# A minibinder interface with a Vibrio DUF3024 protein

The target is a Vibrio protein containing a DUF3024 domain, and the sequence used may cover only that domain.

Target sequence: MSVVNLILHQLEKAAELACHRRNQNLPFEVGTANYAVVEQGVVFMQNHYKMDSNHSDYSSVVAKITYTEHPLYWSLWLRQETQGTETWIPYEYLSGSRTLKEVIEVVVMDPHNSIWFQK

Starting minibinder, 92 residues: SMTKKEIYEKLEEEAYEILEENGATEDEEIAVENMLNFLEVVVIGDEDYDGDDVTIDDQKEFLNFLIKSYFVSKKIGKKLRKLLDYYLKLLQ

Here is the predicted structure of the unmutated complex.
């Protein structure tokens, strides 16, 4: 397996574990955390449910982690909506790290309530 | 017999001992943190871990990448490779 594939494999597994950890402690009204693999990283989303429906209604993309190889570096981005336009902005409290663990812990813990609970 | 988690914890402890005993740089510490995080996530995982296990050679390849990327000294690199080789055999 190439180094790029090893990096992506690590990131995919880390994202899966992060969502698992969040879902263990999320209130039911927040929805469920999920992720998807993209070309150079992962995106995180929440699945939302209507209380008067038996079906998941929609997903909201909230964040992504991207990486570089040289140097190995992990960047954390938030999904921002401004006047109907959605963009990626760096997470202001930790835009990146040389370790994946530090970025994943921030996504899991959301210490400023601004990754999963965007206003 | 030791569980995977116990083997990982011993590996972690000894990796940090190598760094401390040899006066490791910040970059060398980051390389070790990345190696340990890779092993923790990919090898140890939890009950949701998929069956696409990386090989022993893949794990050594990742360590060699980190040694190169972080300019890990020959002395520390040799000790880390020996340490990883020993503990990967225990995980089999």
């Amino acid at each position: 397996m190439s180094v790029v594939n090893l990096i992506l494999h690590q990131l995919e597994k880390a994202a899966e574990l992060a969502c698992h950890r969040r879902n263990q402690n999320l209130p039911f009204e927040v929805g469920t955390a999920n992720y998807a693999v993209v070309e150079q990283g992962v995106v995180f989303m929440q699945n939302h449910y209507k209380m008067d429906s038996n079906h998941s209604d929609y997903s909201s993309v909230v964040a992504k982690i991207t990486y570089t190889e040289h140097p190995l570096y992990w960047s954390l981005w938030l999904r921002q909506e401004t006047q109907g336009t959605e963009t990626w902005i760096p997470y202001e409290y930790l835009s990146g790290s040389r370790t994946l663990k530090e970025v994943i812990e921030v996504v899991v813990m959301d210490p400023h309530n601004s990754i999963w609970f965007q206003k | 017999s030791m569980t995977k988690k116990e083997i990982y914890e011993k590996l972690e402890e000894e990796a940090y001992e190598i760094l401390e005993e040899n006066g490791a740089t910040e970059d060398e510490e980051i390389a070790v943190e990345n190696m340990l995080n890779f092993l923790e996530v990919v090898v140890i995982g939890d009950e949701d871990y998929d069956g696409d296990d990386v090989t022993i050679d893949d794990q050594k390849e990742f360590l060699n990448f980190l040694i190169k990327s972080y300019f890990v000294s020959k002395k520390i690199g040799k000790k880390l490779r020996k340490l990883l080789d020993y503990y990967l055999k225990l995980l089999q």

The site comprises the target's N-terminal helix, including L6, Q10 and K13, and two further stretches, E69 to W74 and R98 to K101. The binder meets it with helix 2, helix 3 and the loop between them. All structures and binding outcomes described here come from computation, and none has been measured. Each variant is built from, and compared with, the current lead, initially the starting design.

## Helices 2 and 3

The first variant is N37M/D58T/Y70Q. Binder N37 hydrogen-bonds to target Q10 and the K101 backbone, binder D58 to the target M1 backbone, and binder Y70 to the backbone of target L72 and R98. Predicted binding is greatly reduced. No reliable bound arrangement emerges, so the loss cannot be traced to any one replacement.

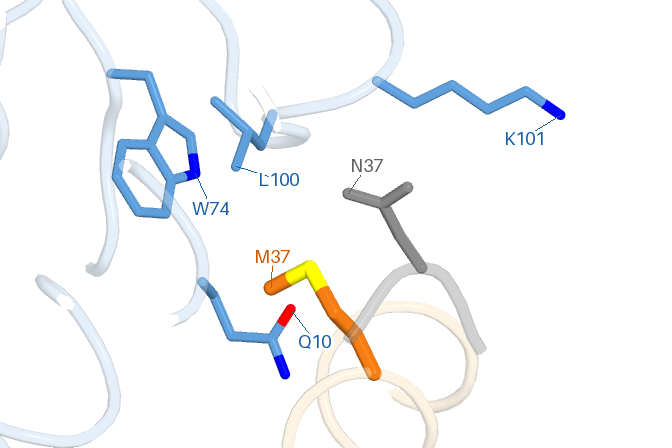
N37M beside target Q10, W74, L100 and K101, with the old side chain gray, the new one orange and target residues blue, as in all close-ups. Throughout, dashed lines are the polar contacts of just the one model drawn; the text follows the consensus of the predictions, so the two can differ.

E26R/D48H alters a helix 2 residue that forms a salt bridge with target R98 and a loop residue that hydrogen-bonds to target H20. Predicted binding is essentially unchanged, and the lead stays. The histidine keeps the bond to H20, while the arginine makes no lasting contact. Binder D27, which also pairs with R98, may make the lost bridge redundant.

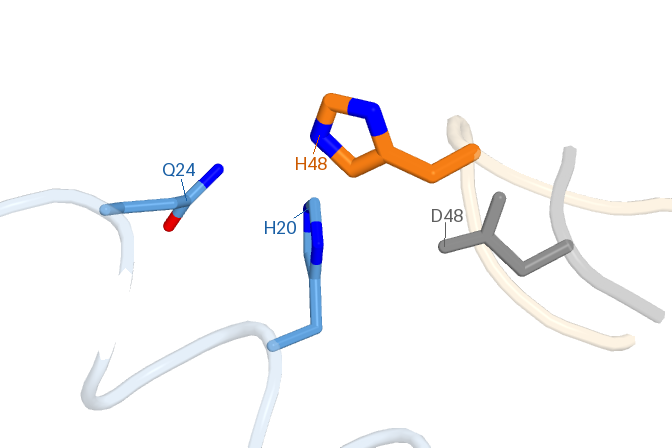
D48H with target H20 and Q24, the old binder superimposed on the new pose.

Binder F38, in helix 2, rests against target L6 and Q10. The replacement F38M is predicted to be harmful and is dropped. Methionine reaches the same residues, but binder N37 loses its bond to target Q10 and binder F62 leaves target L6. A rigid ring probably supports this cluster better than a flexible chain.

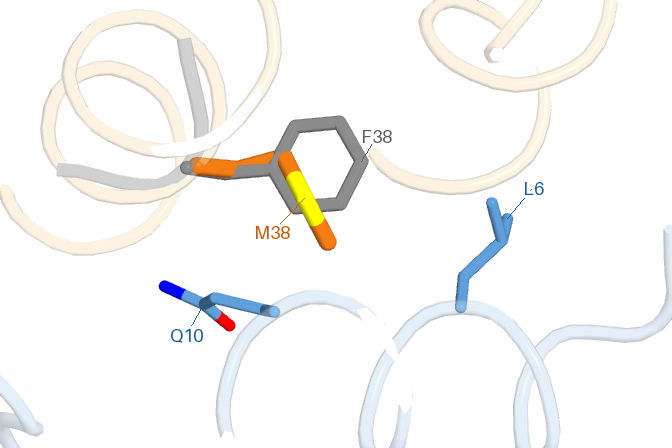
F38M with target L6 and Q10.

In helix 3, E61W changes a glutamate lying against target V3. Predicted affinity falls. Tryptophan touches both V3 and L6 of the target, but binder F65 and Y70 lose contacts with target L72, and binder D46 with target L17. The bulky indole may gain its local packing by displacing the rest of the interface.

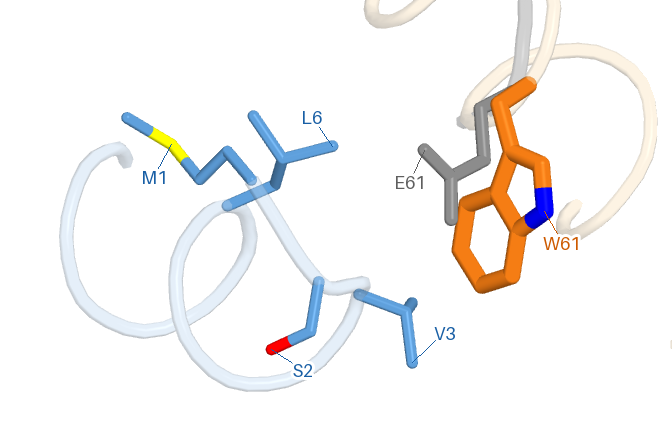
E61W with target M1, S2, V3 and L6.

S69E, farther along helix 3, replaces a serine with no persistent target contact. Predicted binding is improved, and this variant becomes the current lead. The glutamate lies against target H70 and hydrogen-bonds to it, although binder Y70 loses its bond to the target L72 backbone. The added reach may help, as may glutamate's greater tendency to form a helix.

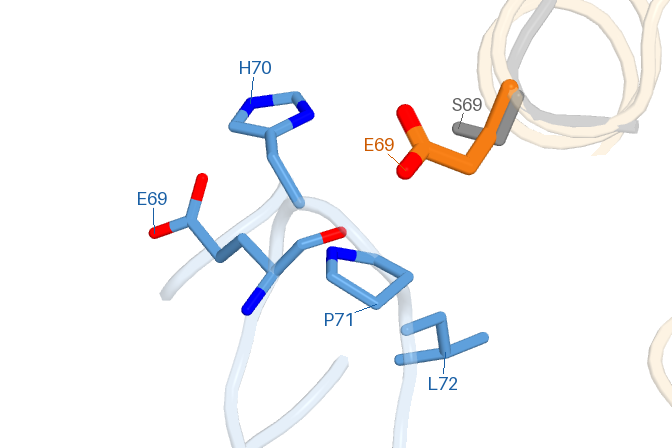
Binder S69E with target E69, H70, P71 and L72.

## The connecting loop and helix 4

D46E/D48N/D52L changes three loop aspartates. In the current lead, D46 touches target L17, D48 hydrogen-bonds to target H20 and Q24, and D52 bonds to target H9 and forms a salt bridge with target K13. The combination is predicted to be harmless, but is not adopted. None of the new residues holds a contact, suggesting that these probably exposed interactions add little over contact with water.

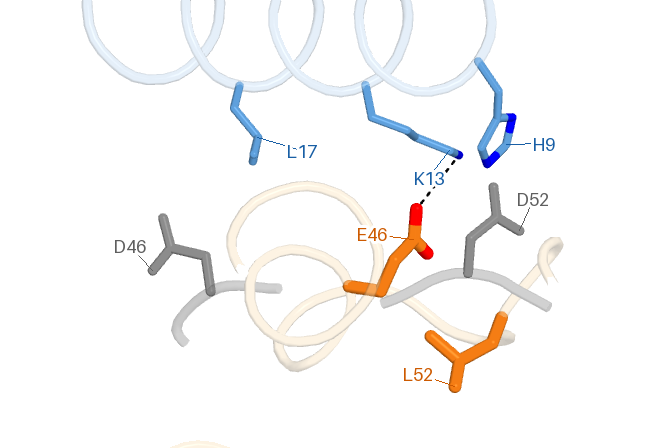
D52L and D46E with target H9, K13 and L17.

Binder K82, in helix 4, does not engage the target. With K82S, predicted affinity stays about level and the lead is retained. Serine makes no contact either, as expected away from the site.

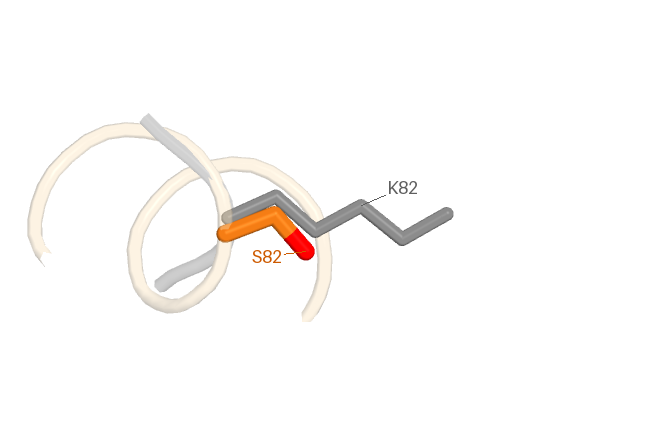
K82S, with no target residue near enough to be drawn.

## Side chains facing the target's N-terminal helix

V41Q replaces a helix 2 valine that sits against target K13 and A14. Predicted binding is reduced. Glutamine gives up that packing for a hydrogen bond to target Q10, and binder E40 loses its salt bridge with target K101. A compact nonpolar group seems better suited to the surface formed by alanine and the lysine's hydrocarbon stem.

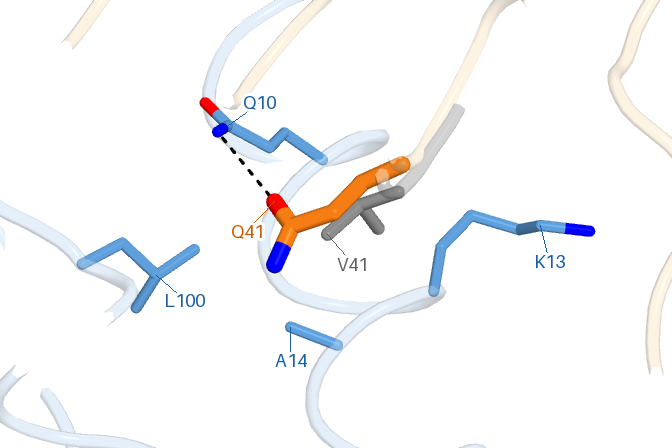
V41Q with target Q10, K13, A14 and L100.

F38K/D48H/F65R alters the loop contact with target H20 and Q24, together with two phenylalanines: F38, on target L6 and Q10, and F65, on target V3, I7 and L72. Predicted affinity falls sharply, and the model finds no dependable placement for the binder. Since D48H was tolerated earlier, the likelier cause is the introduction of charges against a largely hydrophobic surface.

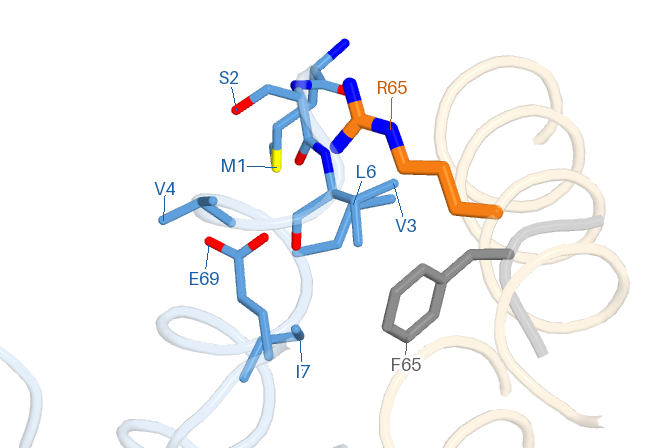
F65R with target M1, S2, V3, V4, L6, I7 and E69, the variant superimposed on the earlier design's pose.

F38Y/D48N/F65Q places uncharged polar groups at the same three positions, starting from the same contacts. This too is predicted to be very harmful. Asparagine still bonds to target H20, but tyrosine keeps only target Q10, glutamine holds no contact, and binder D58 and E61 lose contacts near the target's N terminus. Poorer coverage of the hydrophobic patch is a plausible cause, though the two phenylalanines' shares cannot be separated.

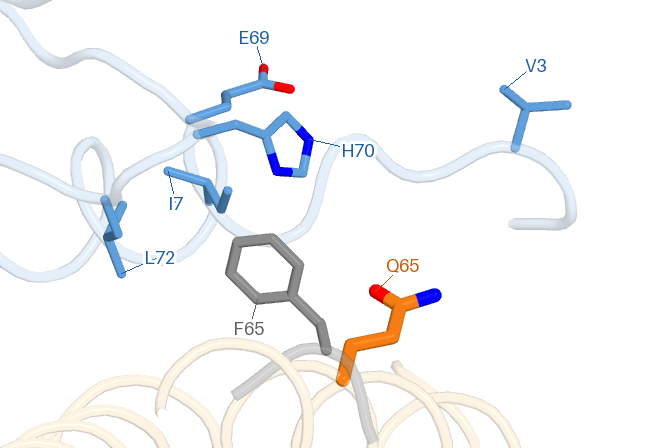
F65Q with target V3, I7, E69, H70 and L72.

V54L/L66W enlarges two marginal residues: loop V54 only grazes target L6 and H9, and helix 3 L66 grazes target L72. Predicted binding is reduced, so the lead stands. Leucine now meets target M1 and L6, and tryptophan meets L72, but binder N37, D52 and D58 lose packing on target K101, K13 and L6, respectively. The added bulk may crowd out existing contacts.

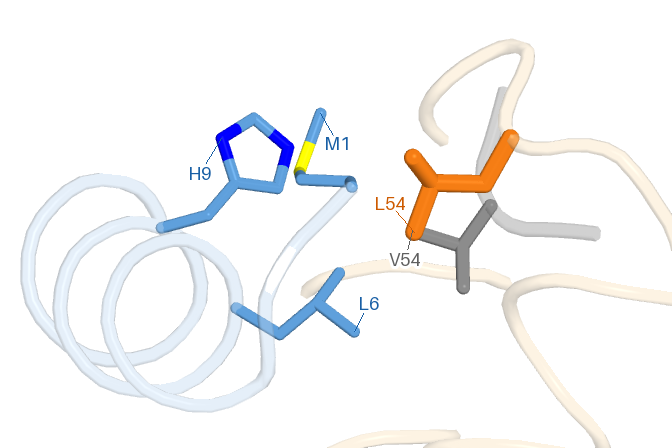
V54L with target M1, L6 and H9.

In N37H/F62Y, the outgoing asparagine lies against target K101 and bonds to its backbone, while the phenylalanine touches target L6. Predicted affinity rises, making this the current lead. Both new residues hydrogen-bond to target Q10; histidine also lies against target L100 and K101, and tyrosine against target L6 and I7. Binder N34 gains bonds to target Q10 and L100. Rings combining packing with hydrogen bonding may suit this partly polar area, although neither replacement is tested alone.

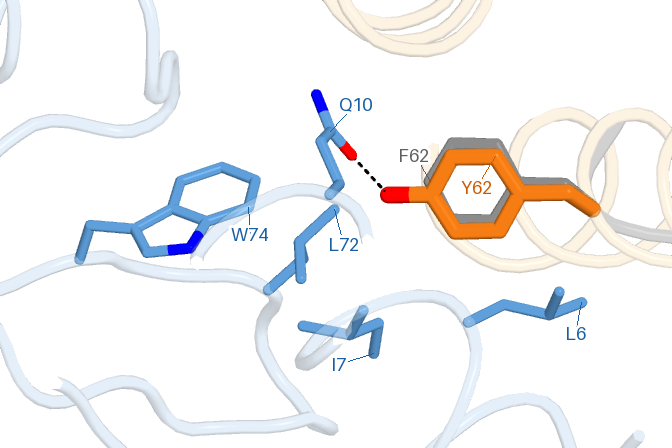
F62Y with target L6, I7, Q10, L72 and W74.

Y49E/D52S/Y62F removes the new hydroxyl that bonds to target Q10 and changes two loop residues, Y49 on target E16 and D52 on target H9 and K13. Predicted binding is about the same, and the lead is kept. Both loop positions disengage, and phenylalanine touches only target L6. The hydroxyl thus seems dispensable, hinting that binder H37 mattered more in the preceding gain.

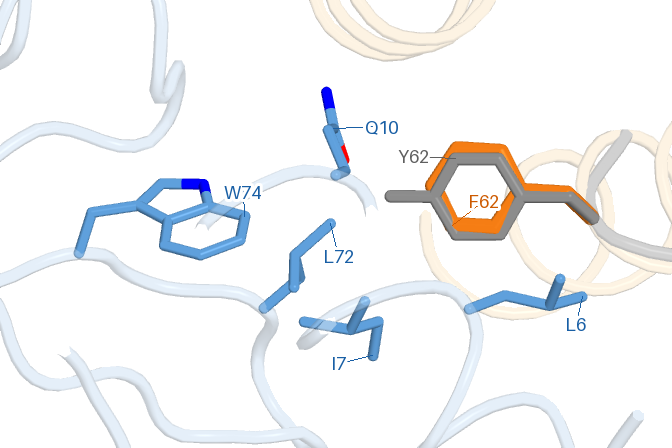
Y62F with target L6, I7, Q10, L72 and W74.

## The edges of the site

E61L/Y70F/L84F involves binder E61, on target V3; binder Y70, which touches target L72 and bonds to the backbone there and at R98; and binder L84, in helix 4, without target contact. The combination is predicted to be helpful and becomes the current lead. L61 covers target V3 and L6, F70 lies against target L72 and R98, and F84 stays off the target. Leucine may supply nonpolar contact without tryptophan's bulk, but the credit cannot be divided among the three replacements.

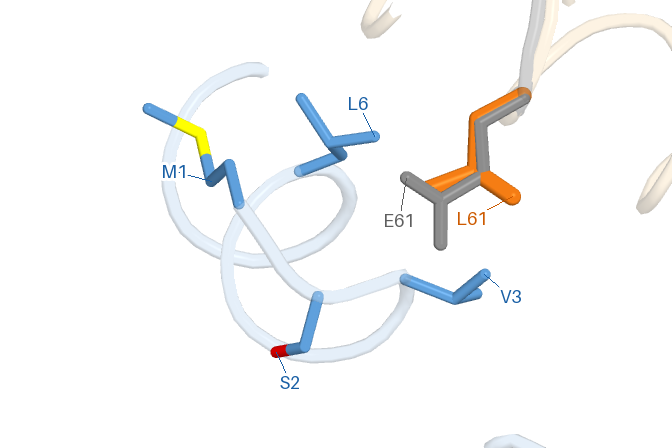
E61L with target M1, S2, V3 and L6.

E26H/I30V/E69A changes the binder's E26 salt bridge to target R98, its I30 packing on target R98 and T99, and its E69 bonds to target H70 and the L72 backbone. Predicted affinity shows no clear change, and the lead remains. Valine preserves the packing, histidine only brushes R98, and alanine makes no contact. The earlier benefit of S69E may therefore owe something to helix stability, which alanine also favors over serine.

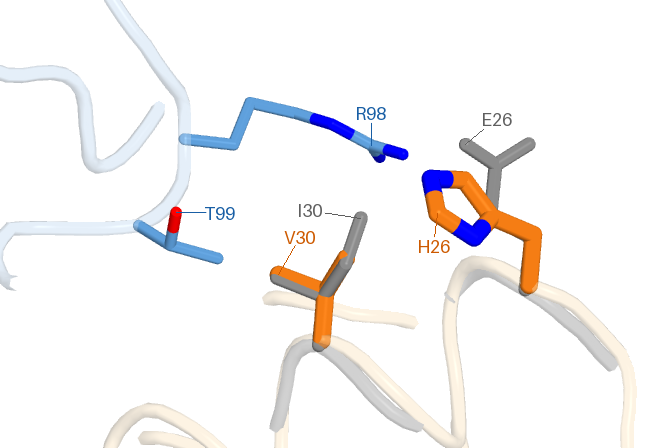
I30V and E26H with target R98 and T99.

D46G/D52S/Y62F removes binder side-chain contacts with target L17, with H9 and K13, and with Q10, respectively. Predicted binding is effectively unchanged, and the variant is set aside. Glycine scarcely reaches L17, serine disengages, and binder D48 leaves target H20, while phenylalanine still covers target L6 and I7. Again, the ring at binder position 62 appears sufficient and the loop contacts expendable.

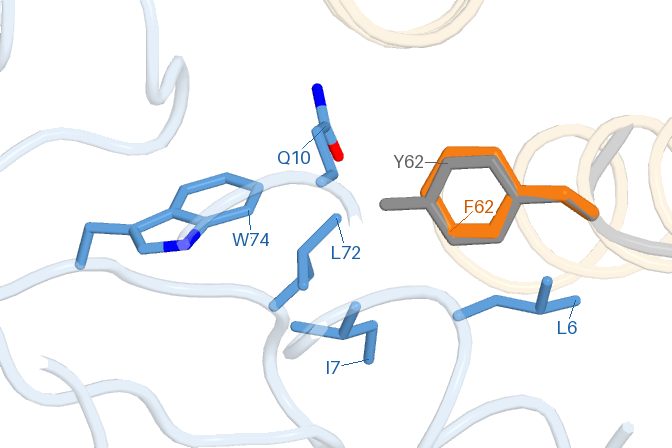
Y62F with target L6, I7, Q10, L72 and W74.

D46E lengthens the loop aspartate that touches target L17. It is predicted to be harmless, without displacing the lead. Glutamate keeps the same contact, consistent with a position that tolerates different side-chain lengths.

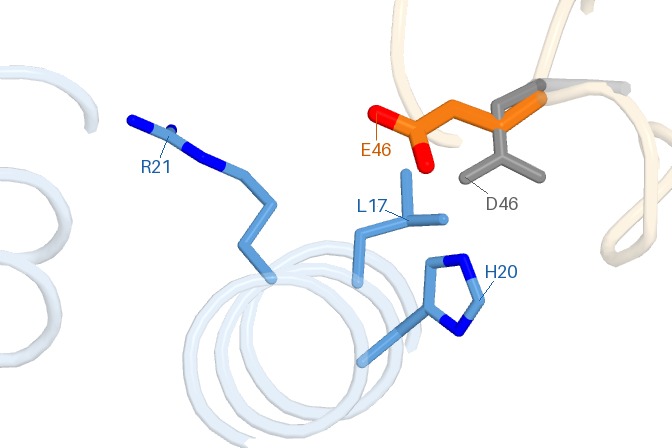
D46E with target L17, H20 and R21.

## The assembled interface

The best design carries N37H/E61L/F62Y/S69E/Y70F/L84F. Its predicted binding is greatly improved over the start, and its interface is modelled with confidence.

Final sequence: SMTKKEIYEKLEEEAYEILEENGATEDEEIAVENMLHFLEVVVIGDEDYDGDDVTIDDQKLYLNFLIKEFFVSKKIGKKLRKLFDYYLKLLQ

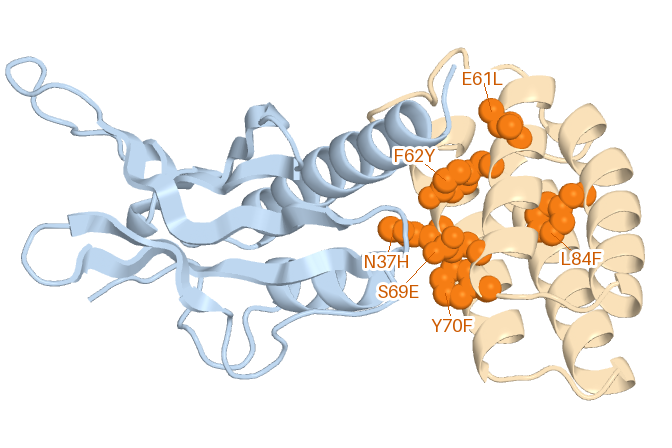
The final complex, with the target pale blue, the binder pale orange and side chains that differ from the start as orange spheres.

The predictions favor nonpolar coverage of the target's N-terminal helix: phenylalanine at binder position 38 against target L6 and Q10, a compact valine at 41 against target K13 and A14, and phenylalanine at 65 against target V3, I7 and L72. Either aromatic residue tried at binder position 62 serves. Histidine at 37, bonding to target Q10, and leucine at 61 and phenylalanine at 70, extending the packing, are favored as parts of combinations. At binder position 69, glutamate is preferred to serine, although alanine is tolerated in combination.

The binder's loop contacts at 46, 48, 49 and 52, and its salt bridge from position 26, appear to need no particular side chain. The predictions discourage charged or polar replacements in the core at 38, 41 and 65, methionine at 38, tryptophan at 61, and joint enlargement of 54 and 66. On this target, a new contact is modelled to be of little value when it costs the packing around it.